# Editing a minibinder against archaeal ribosomal protein uL23

The target is large ribosomal subunit protein uL23, from Archaea.

Target sequence: MDPTEVIIRPVSSESALDRLERENKLTFIVSSKANKQIIKEAFEKLYGVKVKSVNTCITTSGEKKAIIRLEKEYSASELATKIGLL

Starting minibinder sequence: SRRTRELIFLIRWDKAHIKMAGRMIKETKAKLHEAKHVTHDKKAERKYRKKLRDYKKWRKRLKADLKELKVALKAQKKLDKKNGYHGHHHHH

Co-folded model of the target and the binder:
């Protein structure tokens, strides 16, 4: 599955920003067809980082949300600045 | 308003990724030319041709999303002005 079809858009809620600052995590809306491993691989390929873990849930609007934790040698805050989130 | 802030955030994200997609397109074109004309690696040539199509499609989708977000932001700013101090939609 193409990485650009997997990662759809960021989530900018207060909880997402808190996780970014406190837990080295980025939060995205992702393709409903993508499982955790596909999301991990897509994110790593797209942004050139290593992902430690992915958690997913379904939002109230029926979209798939992924909470993506980076390996500690990568800064989620630094990546967020680079890609225009901060 | 909160909605206005969210739209601005998403617009910034789309703009950053349109720029990133442009860089990826340029880099992929260079790799495609190298595979075709320097290394003559037909397998790499097919790979980079596919990547180039995918990045161009992504940039097109991002540009379409950005256009829609700008329209939504303009409409929301108009609404905020008319009701900027008032929680005007709580009665709906």
């Amino acid at each position: 599955m193409d990485p650009t079809e997997v990662i759809i858009r960021p989530v900018s809620s207060e909880s997402a920003l808190d996780r970014l600052e406190r837990e080295n995590k980025l939060t995205f809306i992702v393709s409903s067809k993508a499982n955790k491993q596909i999301i991990k691989e897509a994110f790593e390929k797209l942004y050139g980082v290593k992902v430690k873990s992915v958690n997913t849930c379904i939002t109230t609007s029926g979209e798939k949300k992924a909470i993506i934790r980076l390996e500690k040698e990568y800064s989620a805050s630094e990546l967020a600045t680079k890609i225009g989130l901060l | 308003s909160r909605r206005t802030r969210e739209l601005i955030f998403l617009i910034r994200w789309d703009k950053a990724h349109i720029k990133m997609a442009g860089r990826m397109i340029k880099e992929t074109k260079a790799k495609l030319h190298e595979a075709k004309h320097v290394t003559h690696d037909k397998k790499a040539e097919r790979k980079y041709r596919k990547k180039l199509r995918d990045y161009k499609k992504w940039r097109k989708r991002l540009k379409a999303d950005l256009k829609e977000l700008k329209v939504a932001l303009k409409a929301q700013k108009k609404l905020d002005k008319k009701n900027g101090y008032h929680g005007h939609h709580h009665h709906h």

Every structure described here, and every gain, loss or lack of change in binding, is a computational estimate rather than a measurement.

## Step 1: R61I

The binder bearing R61I is predicted to engage the target less tightly than the baseline, which for now is the starting design. The edit replaces a long, positively charged side chain in the binder's second helix with a branched hydrocarbon. Neither version has a reliable placement on the target, so we cannot trace the loss to a contact. Arg61 stays.

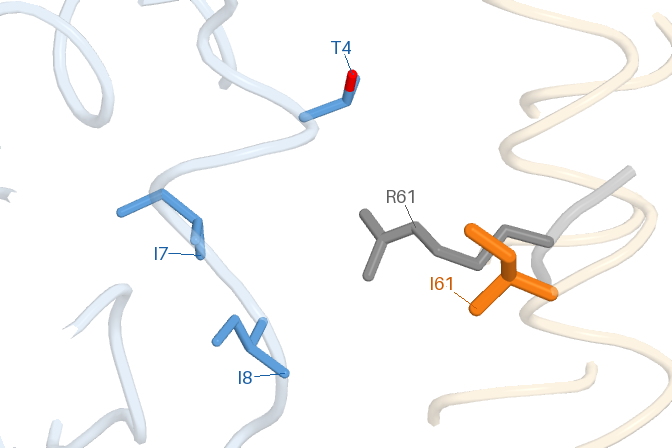
R61I near target Thr4, Ile7 and Ile8, with the old side chain in gray, the new one in orange and target residues in blue. Here and below, any dashes link polar atoms that lie close in one sampled model; only those that persist from model to model count as bonds in the text.

## Step 2: H17M and W58L

With H17M and W58L, the binder is expected to bind less tightly. The first helix gives up a polar ring and the second a large aromatic, both for aliphatic side chains. The binding mode remains uncertain and the two effects cannot be separated. Neither edit is kept.

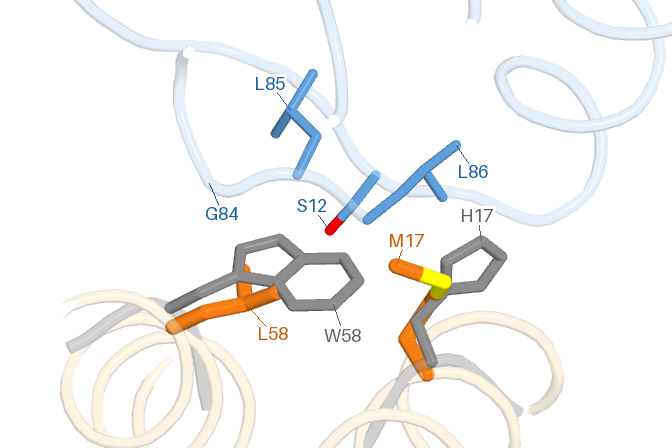
H17M and W58L, with the old binder superposed on the new pose and target Ser12, Gly84, Leu85 and Leu86 drawn.

## Step 3: F9Y and Y55F

Where F9Y and Y55F are made, the binder's predicted affinity is roughly preserved. One ring gains a hydroxyl in the first helix, and another loses one in the second. Without a trustworthy complex, we cannot tell whether both edits are harmless or whether they cancel. The baseline is unchanged.

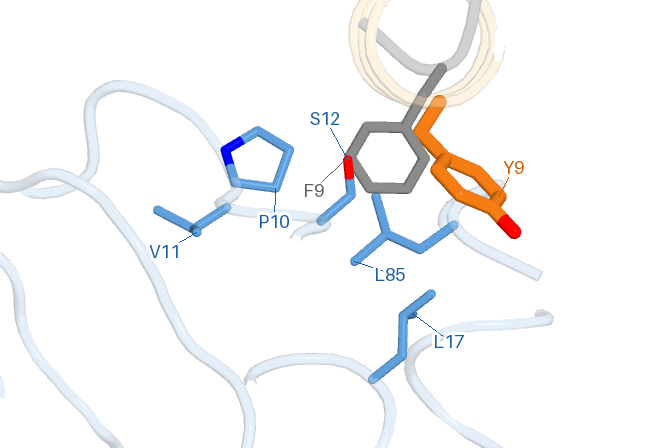
F9Y beside target Pro10, Val11, Ser12, Leu17 and Leu85.

## Step 4: R61E

Engineered into the baseline, R61E loosens modelled binding to the target. This reverses the charge at binder position 61, and the docking is still unresolved. Since isoleucine also loses here, arginine's length or charge may be useful, and we keep it.

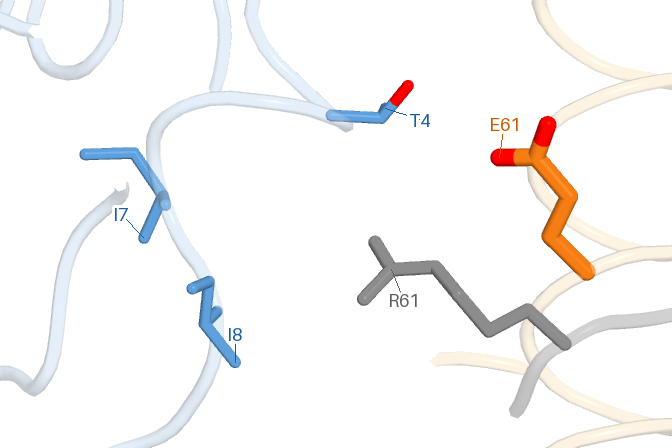
R61E with target Thr4, Ile7 and Ile8.

## Step 5: H17Y

The binder bearing H17Y is computed to hold the target less tightly than the baseline does. Tyrosine retains an aromatic ring and can still hydrogen bond, but its polar group sits farther out than histidine's. There are no dependable contacts to show whether that matters. The binder keeps His17.

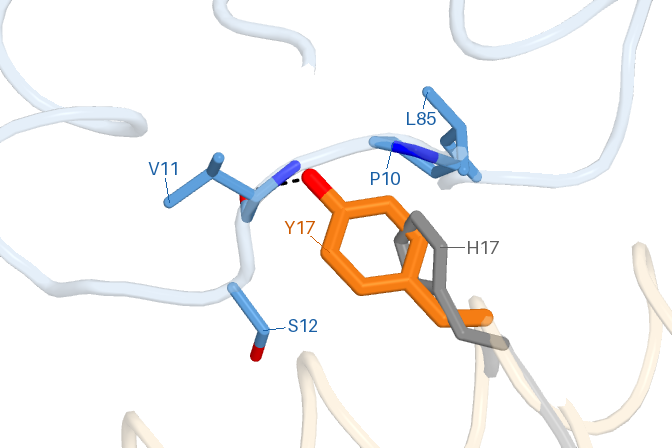
H17Y, with the old binder overlaid on the new pose, alongside target Pro10, Val11, Ser12 and Leu85.

## Step 6: R12M

With R12M, binding is expected to be weaker. Methionine offers a long, flexible side chain at this first-helix position, without arginine's charge or hydrogen-bond donors. The binder still finds no definite site, which leaves the cause open, and the edit is dropped.

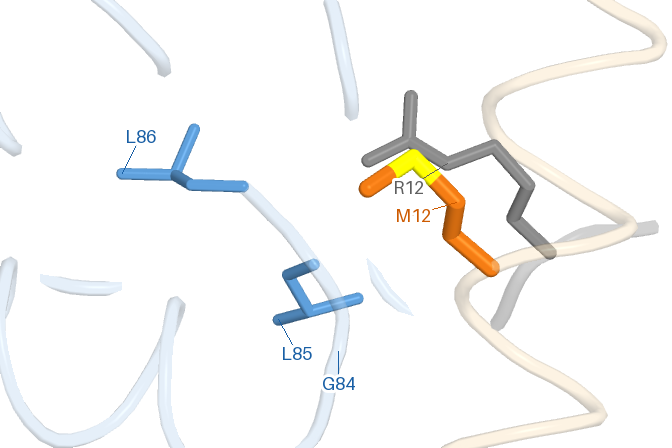
R12M near target Gly84, Leu85 and Leu86.

## Step 7: E6D and F9W

When E6D and F9W are made together, computed affinity slips. In the binder's first helix, an acidic side chain gets shorter and an aromatic one gets larger. Neither design is placed well enough to assign the loss, and both edits are discarded.

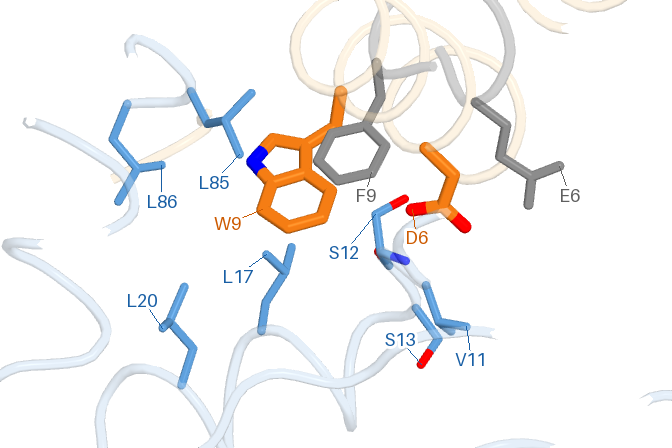
F9W and E6D, with target residues including Val11, Ser12, Ser13 and Leu85.

## Step 8: R12Q

Introduced into the baseline, R12Q weakens predicted binding. Glutamine can donate hydrogen bonds, but it is neutral and shorter than arginine. The structure is again too uncertain to explain the result, although polarity alone does not seem to be enough at binder position 12. Arg12 remains.

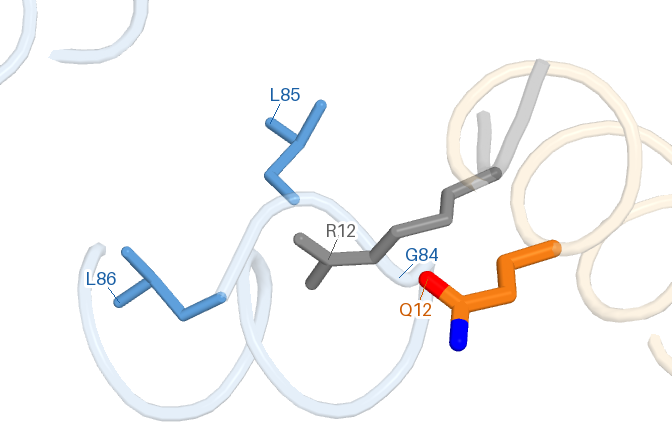
R12Q with target Gly84, Leu85 and Leu86.

## Step 9: W13F

The binder bearing W13F is predicted to engage the target more tightly than the baseline does. With Trp13 there is no well-defined complex. With Phe13 there is one, and the new ring, on the binder's first helix, lies against target Arg9, Pro10, Phe28 and Leu85.

That is a largely nonpolar patch, built from strand residues and the target's C-terminal tail. A plausible reading is that phenylalanine fills it comfortably, whereas the larger indole keeps the helix from seating. W13F becomes part of the baseline.

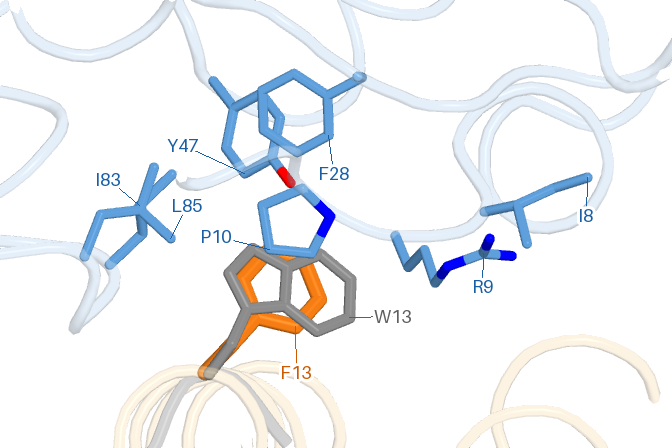
W13F among target residues including Arg9, Pro10, Phe28 and Leu85.

## Step 10: F9W and H17Y

With F9W and H17Y, the binder is expected to bind much less tightly. In the baseline, binder Phe9 covers target Pro10, Val11, Ser12 and Leu85. Binder His17 hydrogen bonds to target Tyr47 and rests against both that ring and Ile83.

After the edits, the complex is no longer well defined. Both side chains have grown at positions already touching the target, so crowding is a reasonable guess, but this pair cannot tell us where. Neither is adopted.

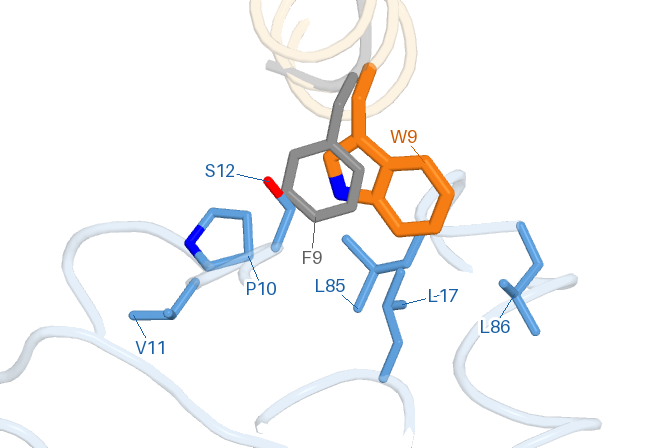
F9W, with the variant superposed on the earlier design's pose, beside target Pro10, Val11, Ser12 and Leu85.

## Step 11: F13Q

Where F13Q is made, predicted affinity falls steeply. The binder loses the ring that meets target Arg9, Pro10, Phe28 and Leu85, and with it any convincing placement. Glutamine's amide is a poor partner for such a nonpolar surface. Taken with the tryptophan result, this suggests that the site selects for both hydrophobicity and size. We keep Phe13.

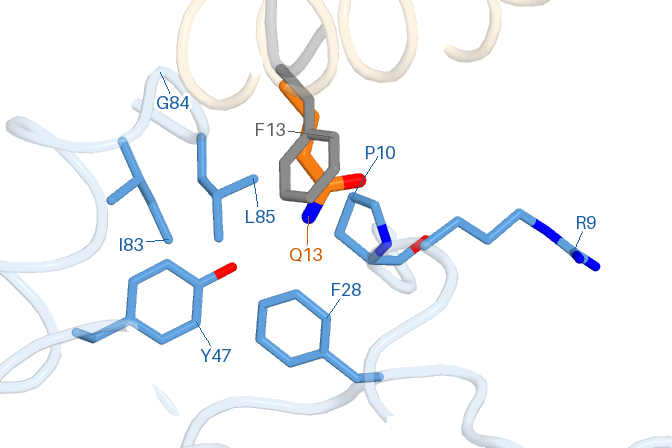
F13Q, with the variant overlaid on the earlier design's pose, near target Arg9, Pro10, Phe28 and Leu85.

## Step 12: F9W

Engineered into the baseline on its own, F9W loosens predicted binding. Binder Phe9 reaches target Pro10, Val11, Ser12 and Leu85, but Trp9 retains only Ser12. Over on the second helix, binder Tyr55 also loses touch with target Thr4.

The bigger ring thus contacts less of the target, perhaps because it fits poorly and shifts the whole binder. The loss is milder than in step 10, which suggests that H17Y added damage of its own there. Phe9 stays in the baseline.

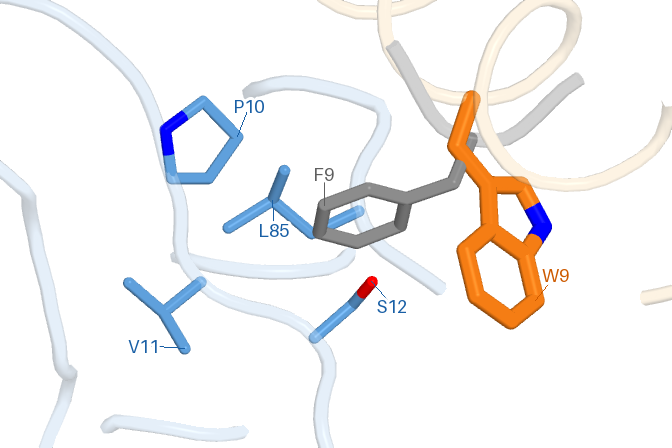
F9W against target Pro10, Val11, Ser12 and Leu85.

## Step 13: E6D and H17L

The binder bearing E6D and H17L is modelled to engage the target far less tightly than the baseline does. Binder Glu6 only grazes target Ser12, while His17 has its hydrogen bond to target Tyr47 and its contact with Ile83. The variant has no reliable docking.

Leucine cannot make that hydrogen bond, so H17L is the natural suspect. However, aspartate is less favorable in a helix than glutamate, and E6D may contribute too. Both are set aside.

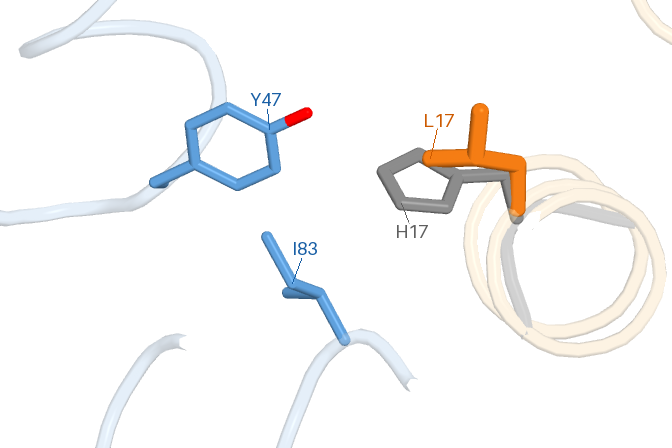
H17L, with the variant placed on the earlier design's pose, next to target Tyr47 and Ile83.

## Step 14: R12F

With R12F, binding is expected to be much weaker. Binder Arg12 lies along Gly84 in the target's tail, and with Phe12 the binding mode becomes uncertain. Glycine presents essentially only backbone, which may suit a long, flexible, polar-tipped side chain better than a rigid ring. Methionine and glutamine, tried earlier, each offer only part of that combination. Arg12 is retained.

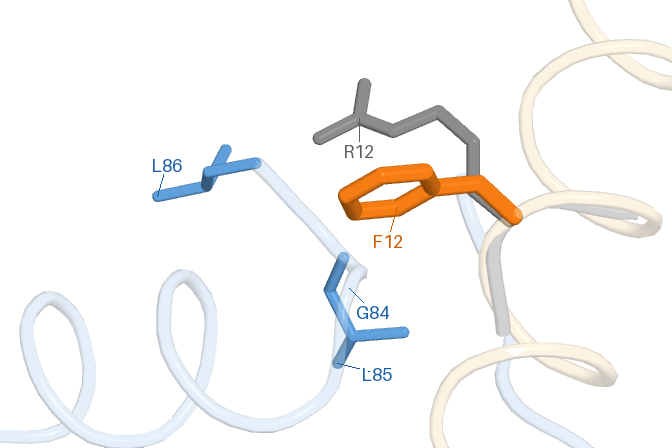
R12F, with the variant superposed on the earlier design's pose, by target Gly84, Leu85 and Leu86.

## Step 15: D54Q

Where D54Q is made, the binder's computed affinity climbs. Asp54, on the binder's second helix, touches target Asp2, putting two negative charges close together. Gln54 keeps the contact with a neutral amide. The gain most likely comes from removing that repulsion, since no new hydrogen bond appears. D54Q joins W13F in the baseline.

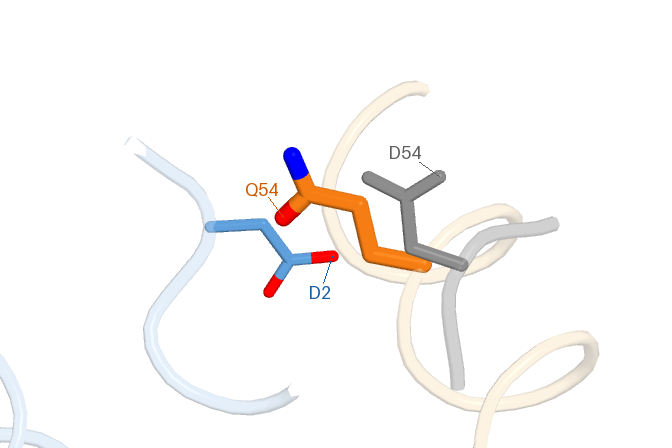
D54Q beside target Asp2.

## Step 16: F9W and L10V

Built into the new baseline, F9W and L10V greatly loosen predicted binding. Binder Phe9 starts out against target Pro10, Val11, Ser12 and Leu85, and binder Leu10 against target Pro10. The variant cannot be placed with confidence.

We already know that F9W is unfavorable. Valine may compound the problem, because it has less reach than leucine and forms helices less readily, but it is not tested alone. Neither edit goes forward.

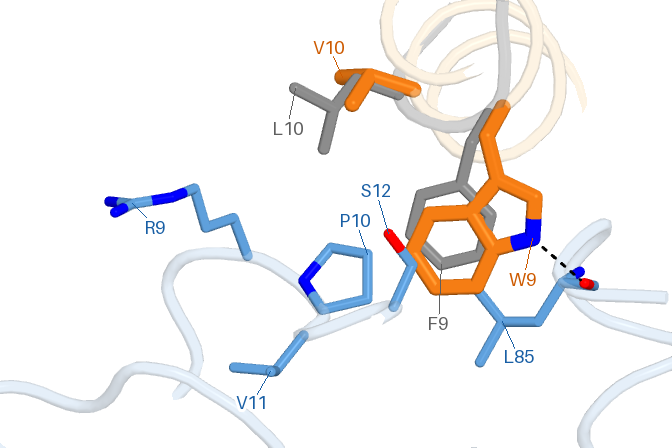
F9W and L10V with target Arg9, Pro10, Val11, Ser12 and Leu85.

## Step 17: F9I

The binder bearing F9I is predicted to engage the target more tightly than the baseline does. Binder Ile9 keeps the contacts with target Ser12 and Leu85 and gives up Pro10 and Val11. Meanwhile, binder Leu10 picks up target Arg9, and Phe13 regains a contact with that same arginine that had lapsed.

So position 9 touches less while its neighbors touch more. I would infer that a compact side chain lets the first helix settle against the target strand, which also fits the poor showing of tryptophan. F9I is carried forward.

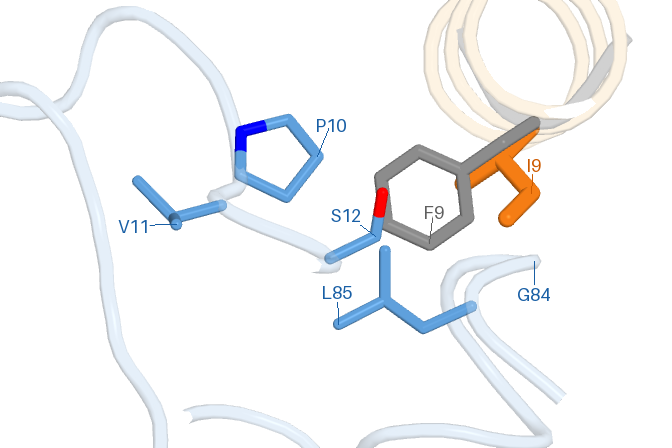
F9I near target Pro10, Val11, Ser12, Gly84 and Leu85.

## Step 18: L10Y and K51E

With L10Y and K51E, the binder is expected to bind more tightly. Binder Tyr10 meets target Arg9 and Pro10 just as Leu10 does, but with a flat ring, a shape that often pairs well with arginine and proline. On the second helix, Lys51 has no persistent partner, whereas Glu51 forms a salt bridge with target Lys45.

Binder Ile9 lets go of target Ser12, and binder Phe13 of target Arg9, yet the balance is favorable. The salt bridge is an attractive explanation, although we cannot divide the credit between the edits. Both enter the baseline.

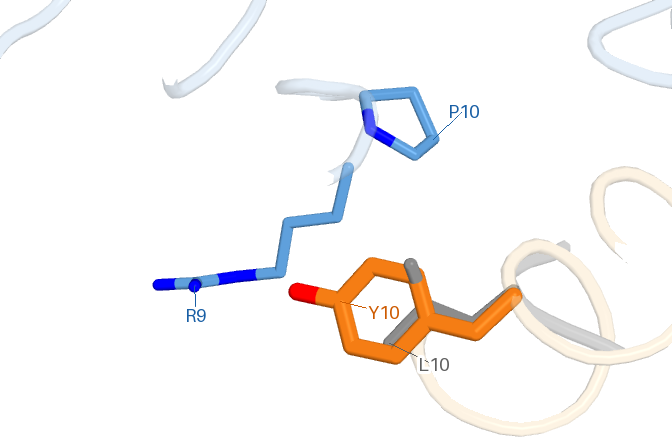
L10Y against target Arg9 and Pro10.

## Step 19: R12H and M24W

When R12H and M24W are made, predicted affinity slips. In this baseline, binder Arg12 both touches target Gly84 and hydrogen bonds to its backbone. His12 keeps the touch but loses the bond. Farther along the first helix, Met24 only brushes target Leu46, and Trp24 makes fuller contact with it.

The added nonpolar contact does not rescue the pair. Losing the hydrogen bond is a plausible cause, in line with the other replacements of Arg12, but a cost from Trp24 cannot be excluded. Neither edit is kept.

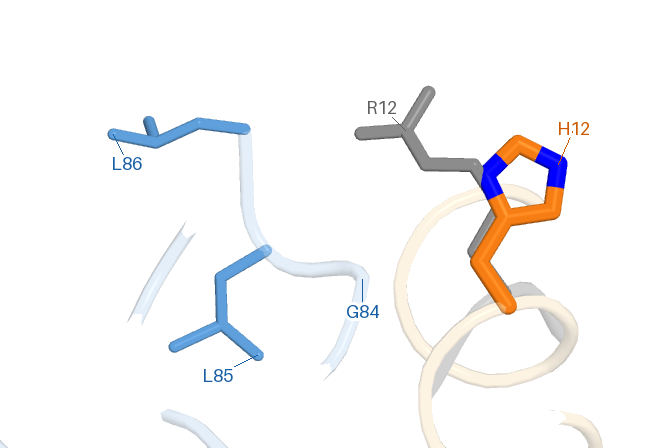
R12H with target Gly84, Leu85 and Leu86.

## The final design

The best design overall is the baseline from step 18, carrying F9I, L10Y, W13F, K51E and D54Q. It is predicted to bind far more tightly than the starting design, and its modelled interface is well defined.

Final sequence: SRRTRELIIYIRFDKAHIKMAGRMIKETKAKLHEAKHVTHDKKAERKYRKELRQYKKWRKRLKADLKELKVALKAQKKLDKKNGYHGHHHHH

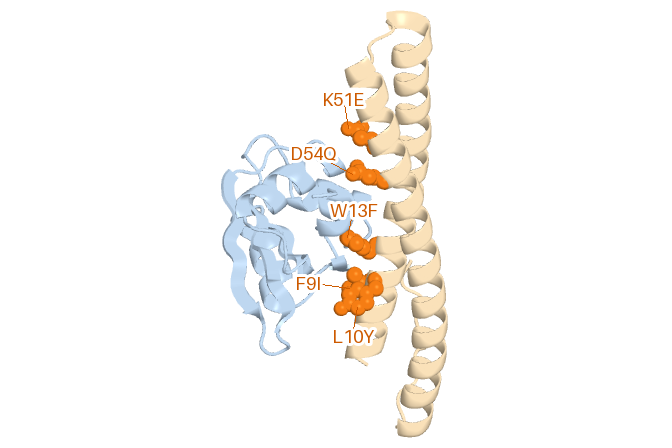
The whole final complex, with the target in pale blue, the binder in pale orange and the side chains that differ from the start as orange spheres.

## What this target wants from a binder

The predictions favor a first helix that lays a medium-sized aromatic, Phe13, on target Pro10, Phe28 and Leu85. Beside it, binder Tyr10 covers target Arg9 and Pro10, while Ala16 and Met20 supply nonpolar contacts with target Ile83 and Tyr47, respectively. Position 9 does best with a compact hydrophobic residue, even though Ile9 is not among the final interface's main contacts.

Hydrogen bonds flank this patch. Binder Arg12 reaches the backbone of target Gly84, and binder His17 bonds to target Tyr47 while touching Ile83. Every variant that replaces either residue has lower predicted affinity, though several also carry another edit.

On the second helix, the models favor respecting the local charges, with neutral Gln54 next to target Asp2 and acidic Glu51 opposite target Lys45, the latter tested only alongside L10Y. The binder's Tyr55 and Trp58 lie against target Thr4, and Trp58 also reaches Leu46. Binder Arg61 hydrogen bonds to both the side chain and the backbone of that threonine, which in hindsight may explain why isoleucine and glutamate fare poorly there.

The predictions argue against tryptophan at binder position 9 or 13, a polar amide at 13, an acid facing target Asp2, and giving up the hydrogen-bonding side chains at 12, 17 and 61.